# Mutating a nanobody against a Mesorhizobium DUF6894 protein

The target is a DUF6894 domain-containing protein from Mesorhizobium.

Target sequence: MLRFHFDLAYGGDVYHDAMGTALPDVKKAKDRAFEIVSKLVEKKCQDIACTVRDANGKRLMQITVDGDQTQIGTLPNRAR

Starting nanobody, numbered sequentially along its chain: QVQLVESGGGVVQPGRSLRLSCAASGSTNNILIMGWYRQAPGKQRELVASIKVIGKKINYADSVKGRFTISRDNSKNTMYLQMNSLKPEDTAVYYCYALKYDTSDGDDDGEYDYWGQGTQVTVSS

In silico complex, binder last:
């Protein structure tokens, strides 16, 4: 089990995830970010961002939804 | 890792209706877009209708607007195409399509296209 943090922004507010969540691996953390974003869209939240961080604070993925546009960013170009 | 299976094609007279279904199975999480493409003999494959899964925005090709309706049953991972007022020019093989974001432990995440095998729709007198 590894610890991951899911920082959220929506509706002009920012929510820092200090406690985090224990998950088996990075893939599970990335999949959870999609689940979180999907739920926020279902609740009609606007200007959504979900950032996945590891225990060291390294950003692993960011999902943003602006209107009907979804963008997904991952590690920098030097990803292995 | 996503399997798409179409059904509902057939031979019908002009002016009649058909309903196509596409069942998605396997690793169906993180699908970004689902849609229908068609390919008539001697032509390039073209988009007919699509749904962005997040936000549920729908797009139609101009040639089918007002006649075709795409819908999705999220609880069953099934997509539908209701085709009304069929014309001979709608004759084609219809393909179910999905764009999925495949996640990984590493750095080989990406968007991948998945296609069904196609179902024939023939509109003739």
């Amino acid at each position: 089990m590894l610890r991951f943090h899911f920082d959220l922004a929506y509706g002009g507010d920012v929510y820092h995830d200090a406690m985090g969540t224990a998950l088996p691996d990075v893939k599970k953390a990335k999949d959870r970010a999609f689940e979180i974003v999907s739920k926020l869209v279902e609740k009609k939240c606007q200007d959504i961002a979900c950032t996945v961080r590891d225990a060291n604070g390294k950003r692993l993925m960011q999902i943003t939804v602006d209107g009907d546009q979804t963008q997904i960013g991952t590690l920098p170009n030097r990803a292995r | 890792q996503v399997q798409l299976v179409e059904s509902g094609g057939g031979v019908v007279q002009p002016g009649r209706s058909l309903r196509l279904s596409c069942a998605a199975s396997g690793s169906t999480n993180n699908i970004l877009i689902m849609g229908w493409y068609r390919q008539a003999p001697g032509k390039q494959r073209e988009l007919v209708a699509s749904i962005k899964v997040i936000g549920k925005k729908i797009n139609y090709a101009d040639s089918v607007k007002g006649r075709f309706t795409i819908s999705r049953d999220n609880s069953k991972n099934t997509m539908y195409l209701q085709m009304n007022s069929l014309k001979p020019e709608d004759t084609a093989v219809y393909y179910c399509y999905a764009l999925k974001y495949d996640t990984s432990d590493g750095d080989d995440d990406g968007e991948y296209d998945y296609w069904g095998q196609g179902t024939q729709v023939t509109v003739s007198s």

All structures and effects described here are computed predictions, and none has been measured experimentally.

## 1. Asp109 to Arg

Binder Asp109 to Arg is predicted to bind far worse than the starting design. In CDR3, the aspartate forms a salt bridge with target Lys30 and rests against target Thr74. Arginine probably turns that attraction into repulsion, although the candidate has no reliable pose to confirm this.

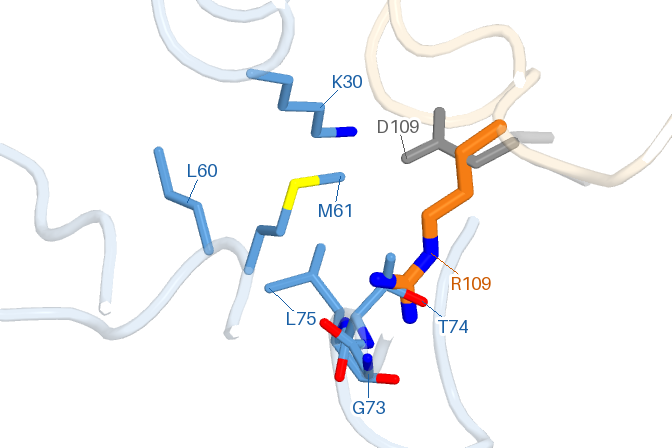
Asp109 to Arg, laid onto the earlier pose near target Lys30 and Thr74, with the old side chain gray, the new one orange and target residues blue. The close-ups each come from a single predicted structure, whose polar contacts are dashed; the description keeps to bonds found in a majority of the models.

## 2. Asn30 to Tyr and Lys52 to Arg

Engineered together into the starting design, these mutations greatly loosen predicted binding. Binder Asn30, in CDR1, hydrogen-bonds to target Asp31 and lies against Phe34, while binder Lys52, in CDR2, only grazes target Asp68 and Gln69. A bulky tyrosine may not fit the asparagine's site, but the pose is uncertain and neither mutation is tested alone.

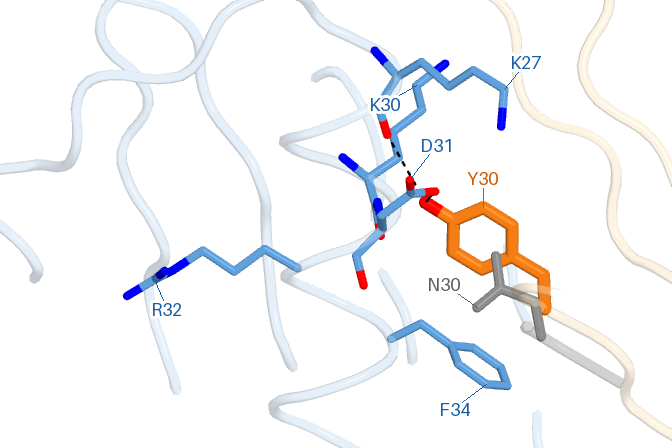
Asn30 to Tyr, with target Asp31 and Phe34.

## 3. Tyr101 to Leu

By the model's reckoning, the Tyr101 to Leu variant is a far weaker binder than the starting design. This CDR3 ring sits against target Phe34, Met61 and Ile72, a hydrophobic patch spanning helix and strands. Leucine, which yields no dependable pose, presumably lacks the reach and flat face to cover it.

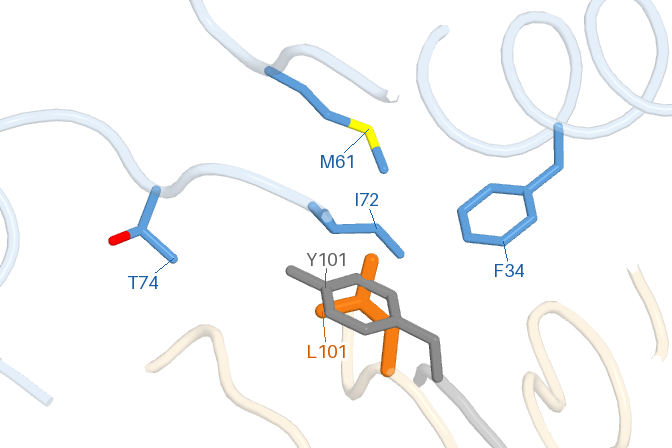
Tyr101 to Leu, with target Phe34, Met61 and Ile72.

## 4. Ser104 to Gly

Changing binder Ser104 to Gly loosens the predicted hold on the target. This CDR3 residue makes a backbone hydrogen bond with target Lys30, which glycine could in principle keep. The candidate's placement is uncertain, perhaps because glycine makes the loop too flexible.

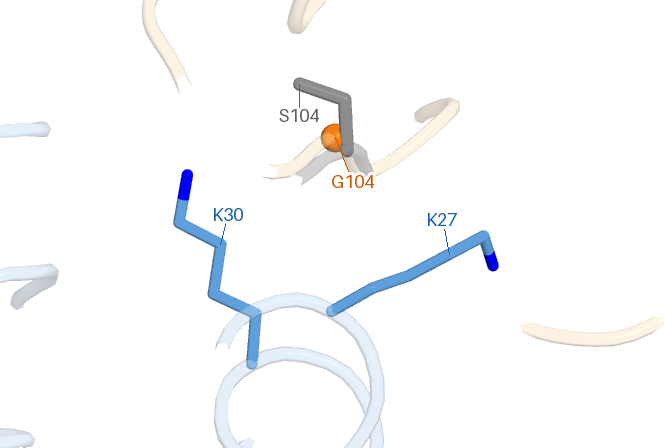
Ser104 to Gly, with target Lys27 and Lys30.

## 5. Gly106 to Glu

For Gly106 to Glu, the prediction is weaker binding. The backbone of this CDR3 glycine also hydrogen-bonds to target Lys30. An acid might seem suited to nearby lysines, but no trustworthy pose emerges, and the loop may need glycine's small size or unusual backbone angles.

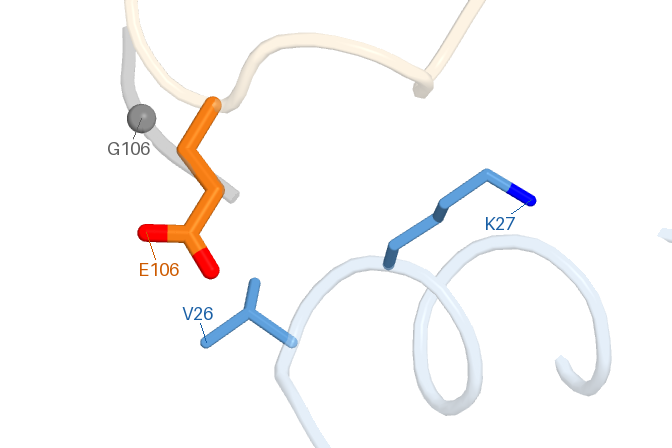
Gly106 to Glu, with target Val26 and Lys27.

## 6. Asn29 to Glu

Introduced into CDR1, Asn29 to Glu roughly preserves predicted binding. The asparagine only brushes target Asp31. Glutamate gains a salt bridge with target Lys27 but brings its charge close to Asp31, and binder Thr103 loses its packing against that aspartate. Gain and cost appear to cancel, and the mutation is not kept.

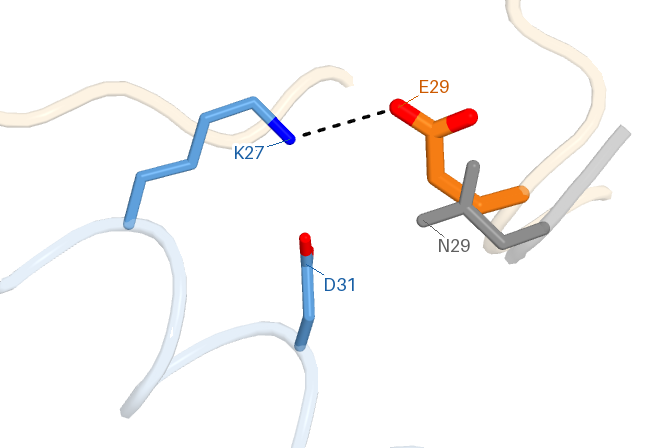
Asn29 to Glu, with target Lys27 and Asp31.

## 7. Thr103 to Ile

The model rates Thr103 to Ile a weaker binder than the starting design. This CDR3 threonine hydrogen-bonds to target Lys27 and Asp31 and nestles against Lys30 and Asp31, all in a helix. Isoleucine keeps the branched shape but lacks the hydroxyl, which may explain the loss, though its pose is unresolved.

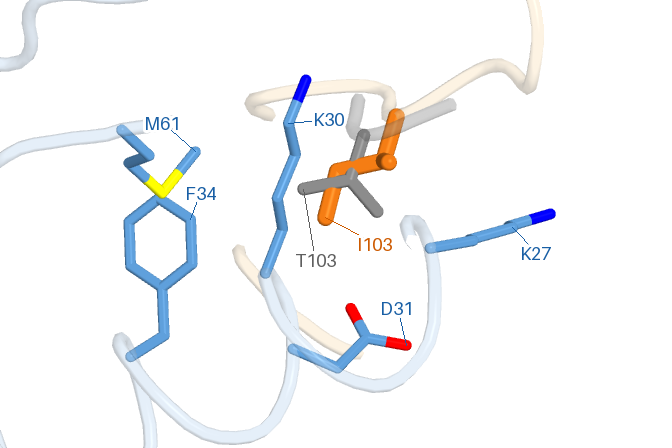
Thr103 to Ile, with target Lys27, Lys30 and Asp31.

## 8. Thr103 to Glu

With binder Thr103 changed to Glu, the predicted hold is far looser. Again there is no reliable pose. Glutamate is longer, cannot replace the hydroxyl as a donor, and would bring negative charge toward target Asp31. Both substitutions suggest that this site suits a small, neutral hydrogen-bonding group.

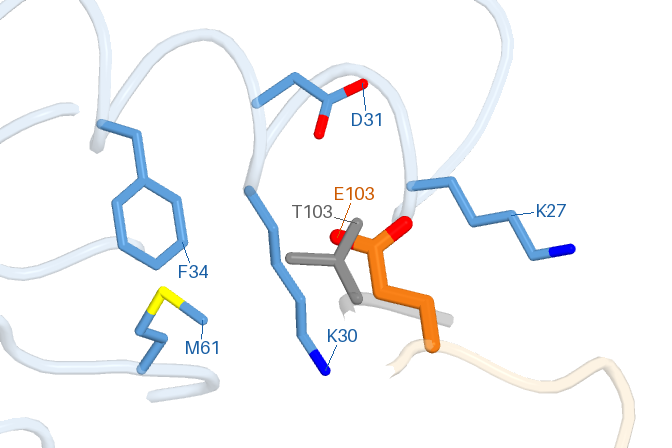
Thr103 to Glu, with target Lys27, Lys30 and Asp31.

## 9. Asp107 to Ala

Asp107 to Ala makes no appreciable difference to predicted binding. The CDR3 aspartate touches Arg80 at the target's C-terminus, whereas alanine has no persistent contact. That interaction seems dispensable, and the starting design remains the best so far.

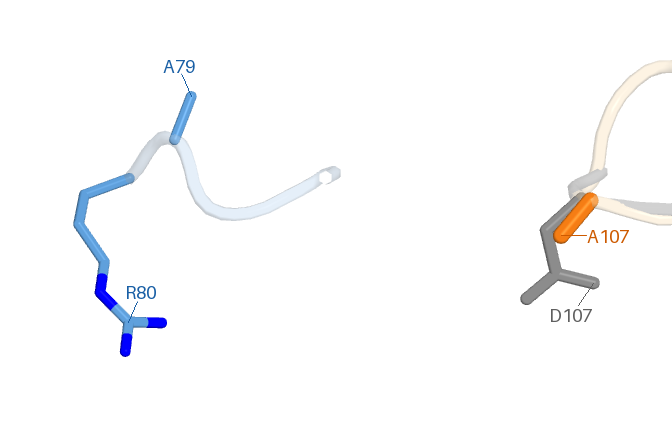
Asp107 to Ala, with target Ala79 and Arg80.

## 10. Asp107 to Trp and Asp109 to Phe

Built into CDR3 together, these mutations sharply weaken predicted binding and leave the pose uncertain. They remove the acids that meet target Arg80 and Lys30. Since position 107 tolerates alanine, losing the Lys30 salt bridge is a plausible cause, but tryptophan's bulk could also contribute.

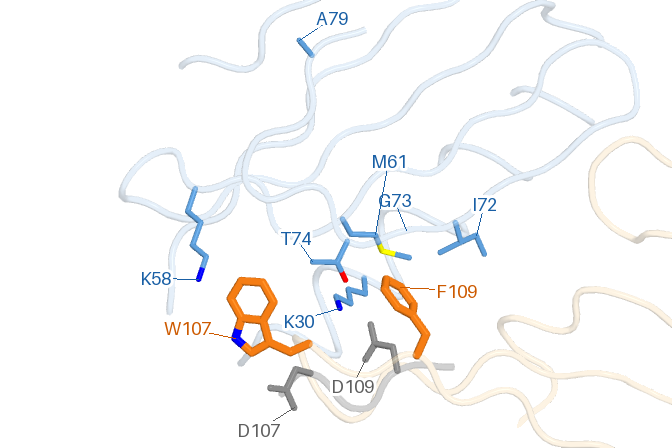
Asp107 to Trp and Asp109 to Phe, with target residues including Lys30, Thr74 and Ala79.

## 11. Asp102 to Ile and Ser104 to Thr

In the model, this double CDR3 variant is a stronger binder than the starting design, and it becomes the best design so far. Position 102 has no lasting target contact before or after, and Thr104 keeps the backbone hydrogen bond to target Lys30. The contacts do not explain the gain. Two beta-branched residues might steady the loop, but neither can be credited individually.

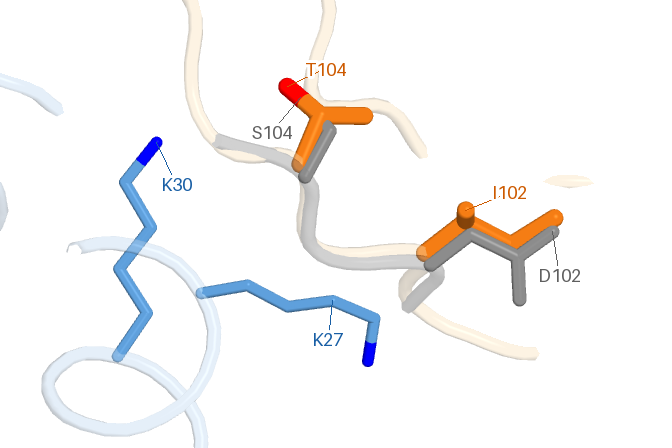
Asp102 to Ile and Ser104 to Thr, with target Lys27 and Lys30.

## 12. Tyr101 to Leu

Changing binder Tyr101 to Leu, now alongside Ile102 and Thr104, makes the predicted hold far looser. The tyrosine still covers target Phe34, Met61 and Ile72, and leucine again gives no dependable pose. The same result in two backgrounds suggests that hydrophobicity alone is insufficient here.

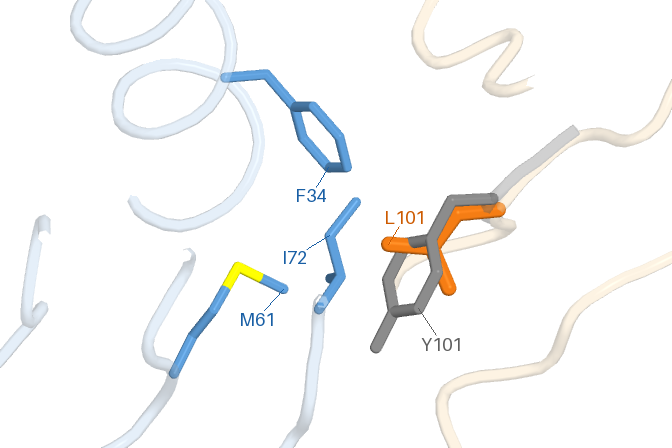
Tyr101 to Leu, with target Phe34, Met61 and Ile72.

## 13. Asp105 to Asn

Asp105 to Asn is predicted to bind better than the best design so far and is carried forward. Both CDR3 side chains lie against target Asp25 and hydrogen-bond to the backbone of target Val26 and Lys27. The neutral amide keeps these contacts without placing one acid beside another, which probably accounts for the improvement.

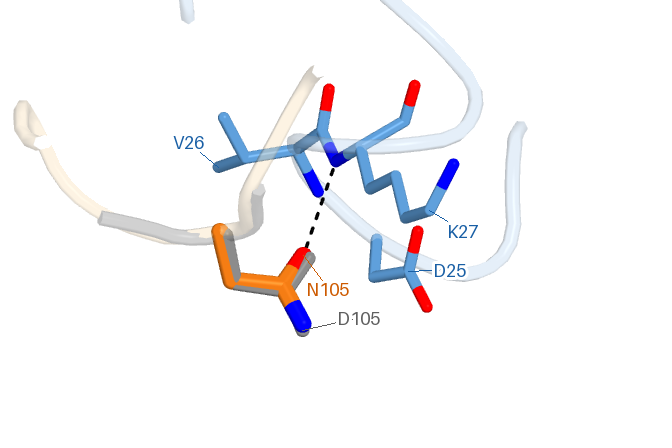
Asp105 to Asn, with target Asp25, Val26 and Lys27.

## 14. Gly55 to Thr

Engineered into the best design so far, Gly55 to Thr tightens predicted binding and is retained. The CDR2 glycine scarcely reaches target Val41. Threonine rests against Asp68 in a target loop, and neighbouring binder Ile54 gains contact with target Phe34. The benefit may therefore come from both the added side chain and a resettling of CDR2.

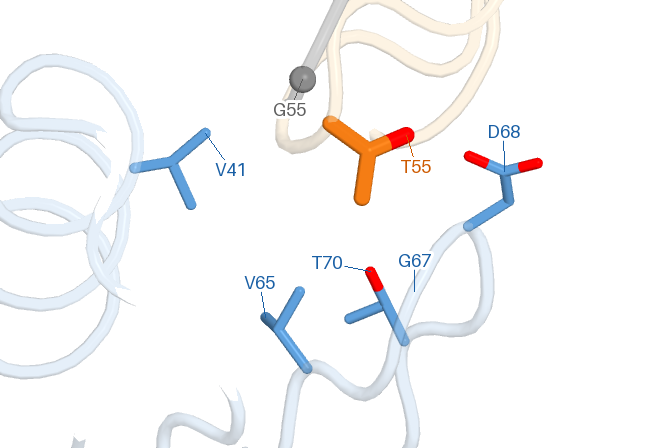
Gly55 to Thr, with target Val41, Val65 and Asp68.

## 15. Thr28 to Leu and Asp107 to Glu

By the model's estimate, this variant binds about as well as the best design so far, and it is not adopted. Position 28, in CDR1, makes no stable contact with either side chain. Binder Asp107 has none in this background, while the longer glutamate reaches target Lys58. The new salt bridge brings the pair no net gain, perhaps because exposed charges are already well solvated.

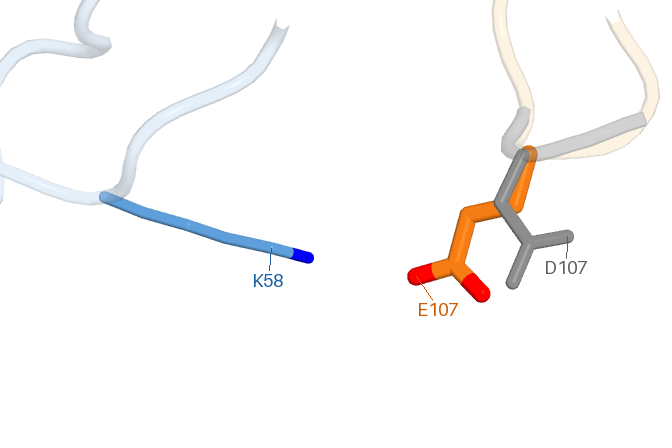
Asp107 to Glu, with target Lys58.

## 16. Asn105 to Asp

Changing binder Asn105 back to Asp loosens the predicted hold, so asparagine stays. The hydrogen bonds to the backbone of target Val26 and Lys27 persist, but the like charge beside target Asp25 returns. This reversal supports repulsion as the cost of aspartate here.

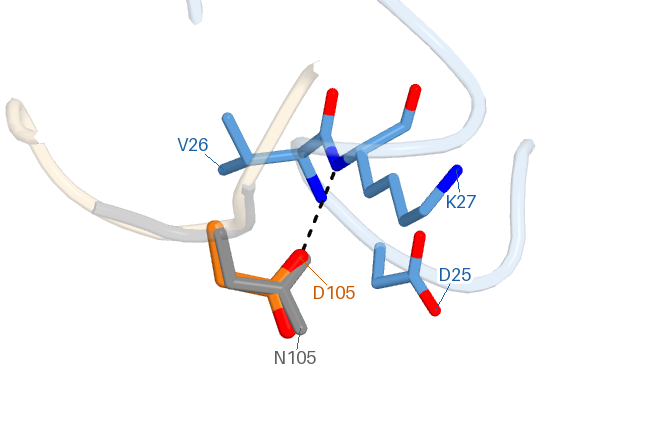
Asn105 to Asp, with target Asp25, Val26 and Lys27.

## The final design and what the target favors

The best design overall is candidate 14, carrying Gly55 to Thr, Asp102 to Ile, Ser104 to Thr and Asp105 to Asn. It is predicted to bind far better than the starting design, with a confidently modelled interface.

Final sequence: QVQLVESGGGVVQPGRSLRLSCAASGSTNNILIMGWYRQAPGKQRELVASIKVITKKINYADSVKGRFTISRDNSKNTMYLQMNSLKPEDTAVYYCYALKYITTNGDDDGEYDYWGQGTQVTVSS

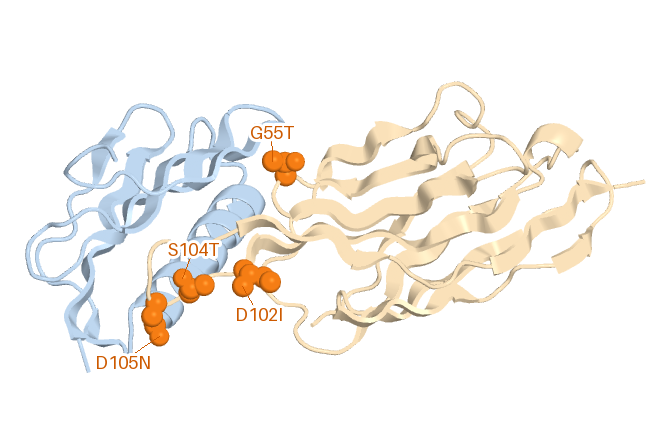
The final complex, with the target pale blue, the binder pale orange and side chains that differ from the start as orange spheres.

The predictions favor an interface carried mainly by CDR3. Binder position 101 suits an aromatic ring over target Phe34, Met61 and Ile72, and position 103 a small hydroxyl-bearing side chain between target Lys27 and Asp31. Target Lys30 is best met by an acid at 109 and by the backbone of Thr104 and Gly106, with Ile102 favored jointly with Thr104. Position 105 prefers a neutral amide beside target Asp25. In the other loops, binder Thr55 adds contact with target Asp68, Asn30 and Ile54 flank target Phe34, and Leu32 meets target Ile72.

The predictions argue against a positive charge at 109, an acid at 103, 105 or 106, an aliphatic replacement at 101 or 103, and glycine at 104. Extra salt bridges from positions 29 and 107 offer no evident gain. They favor preserving the central contacts, relieving like-charge repulsion and adding modest packing from CDR2.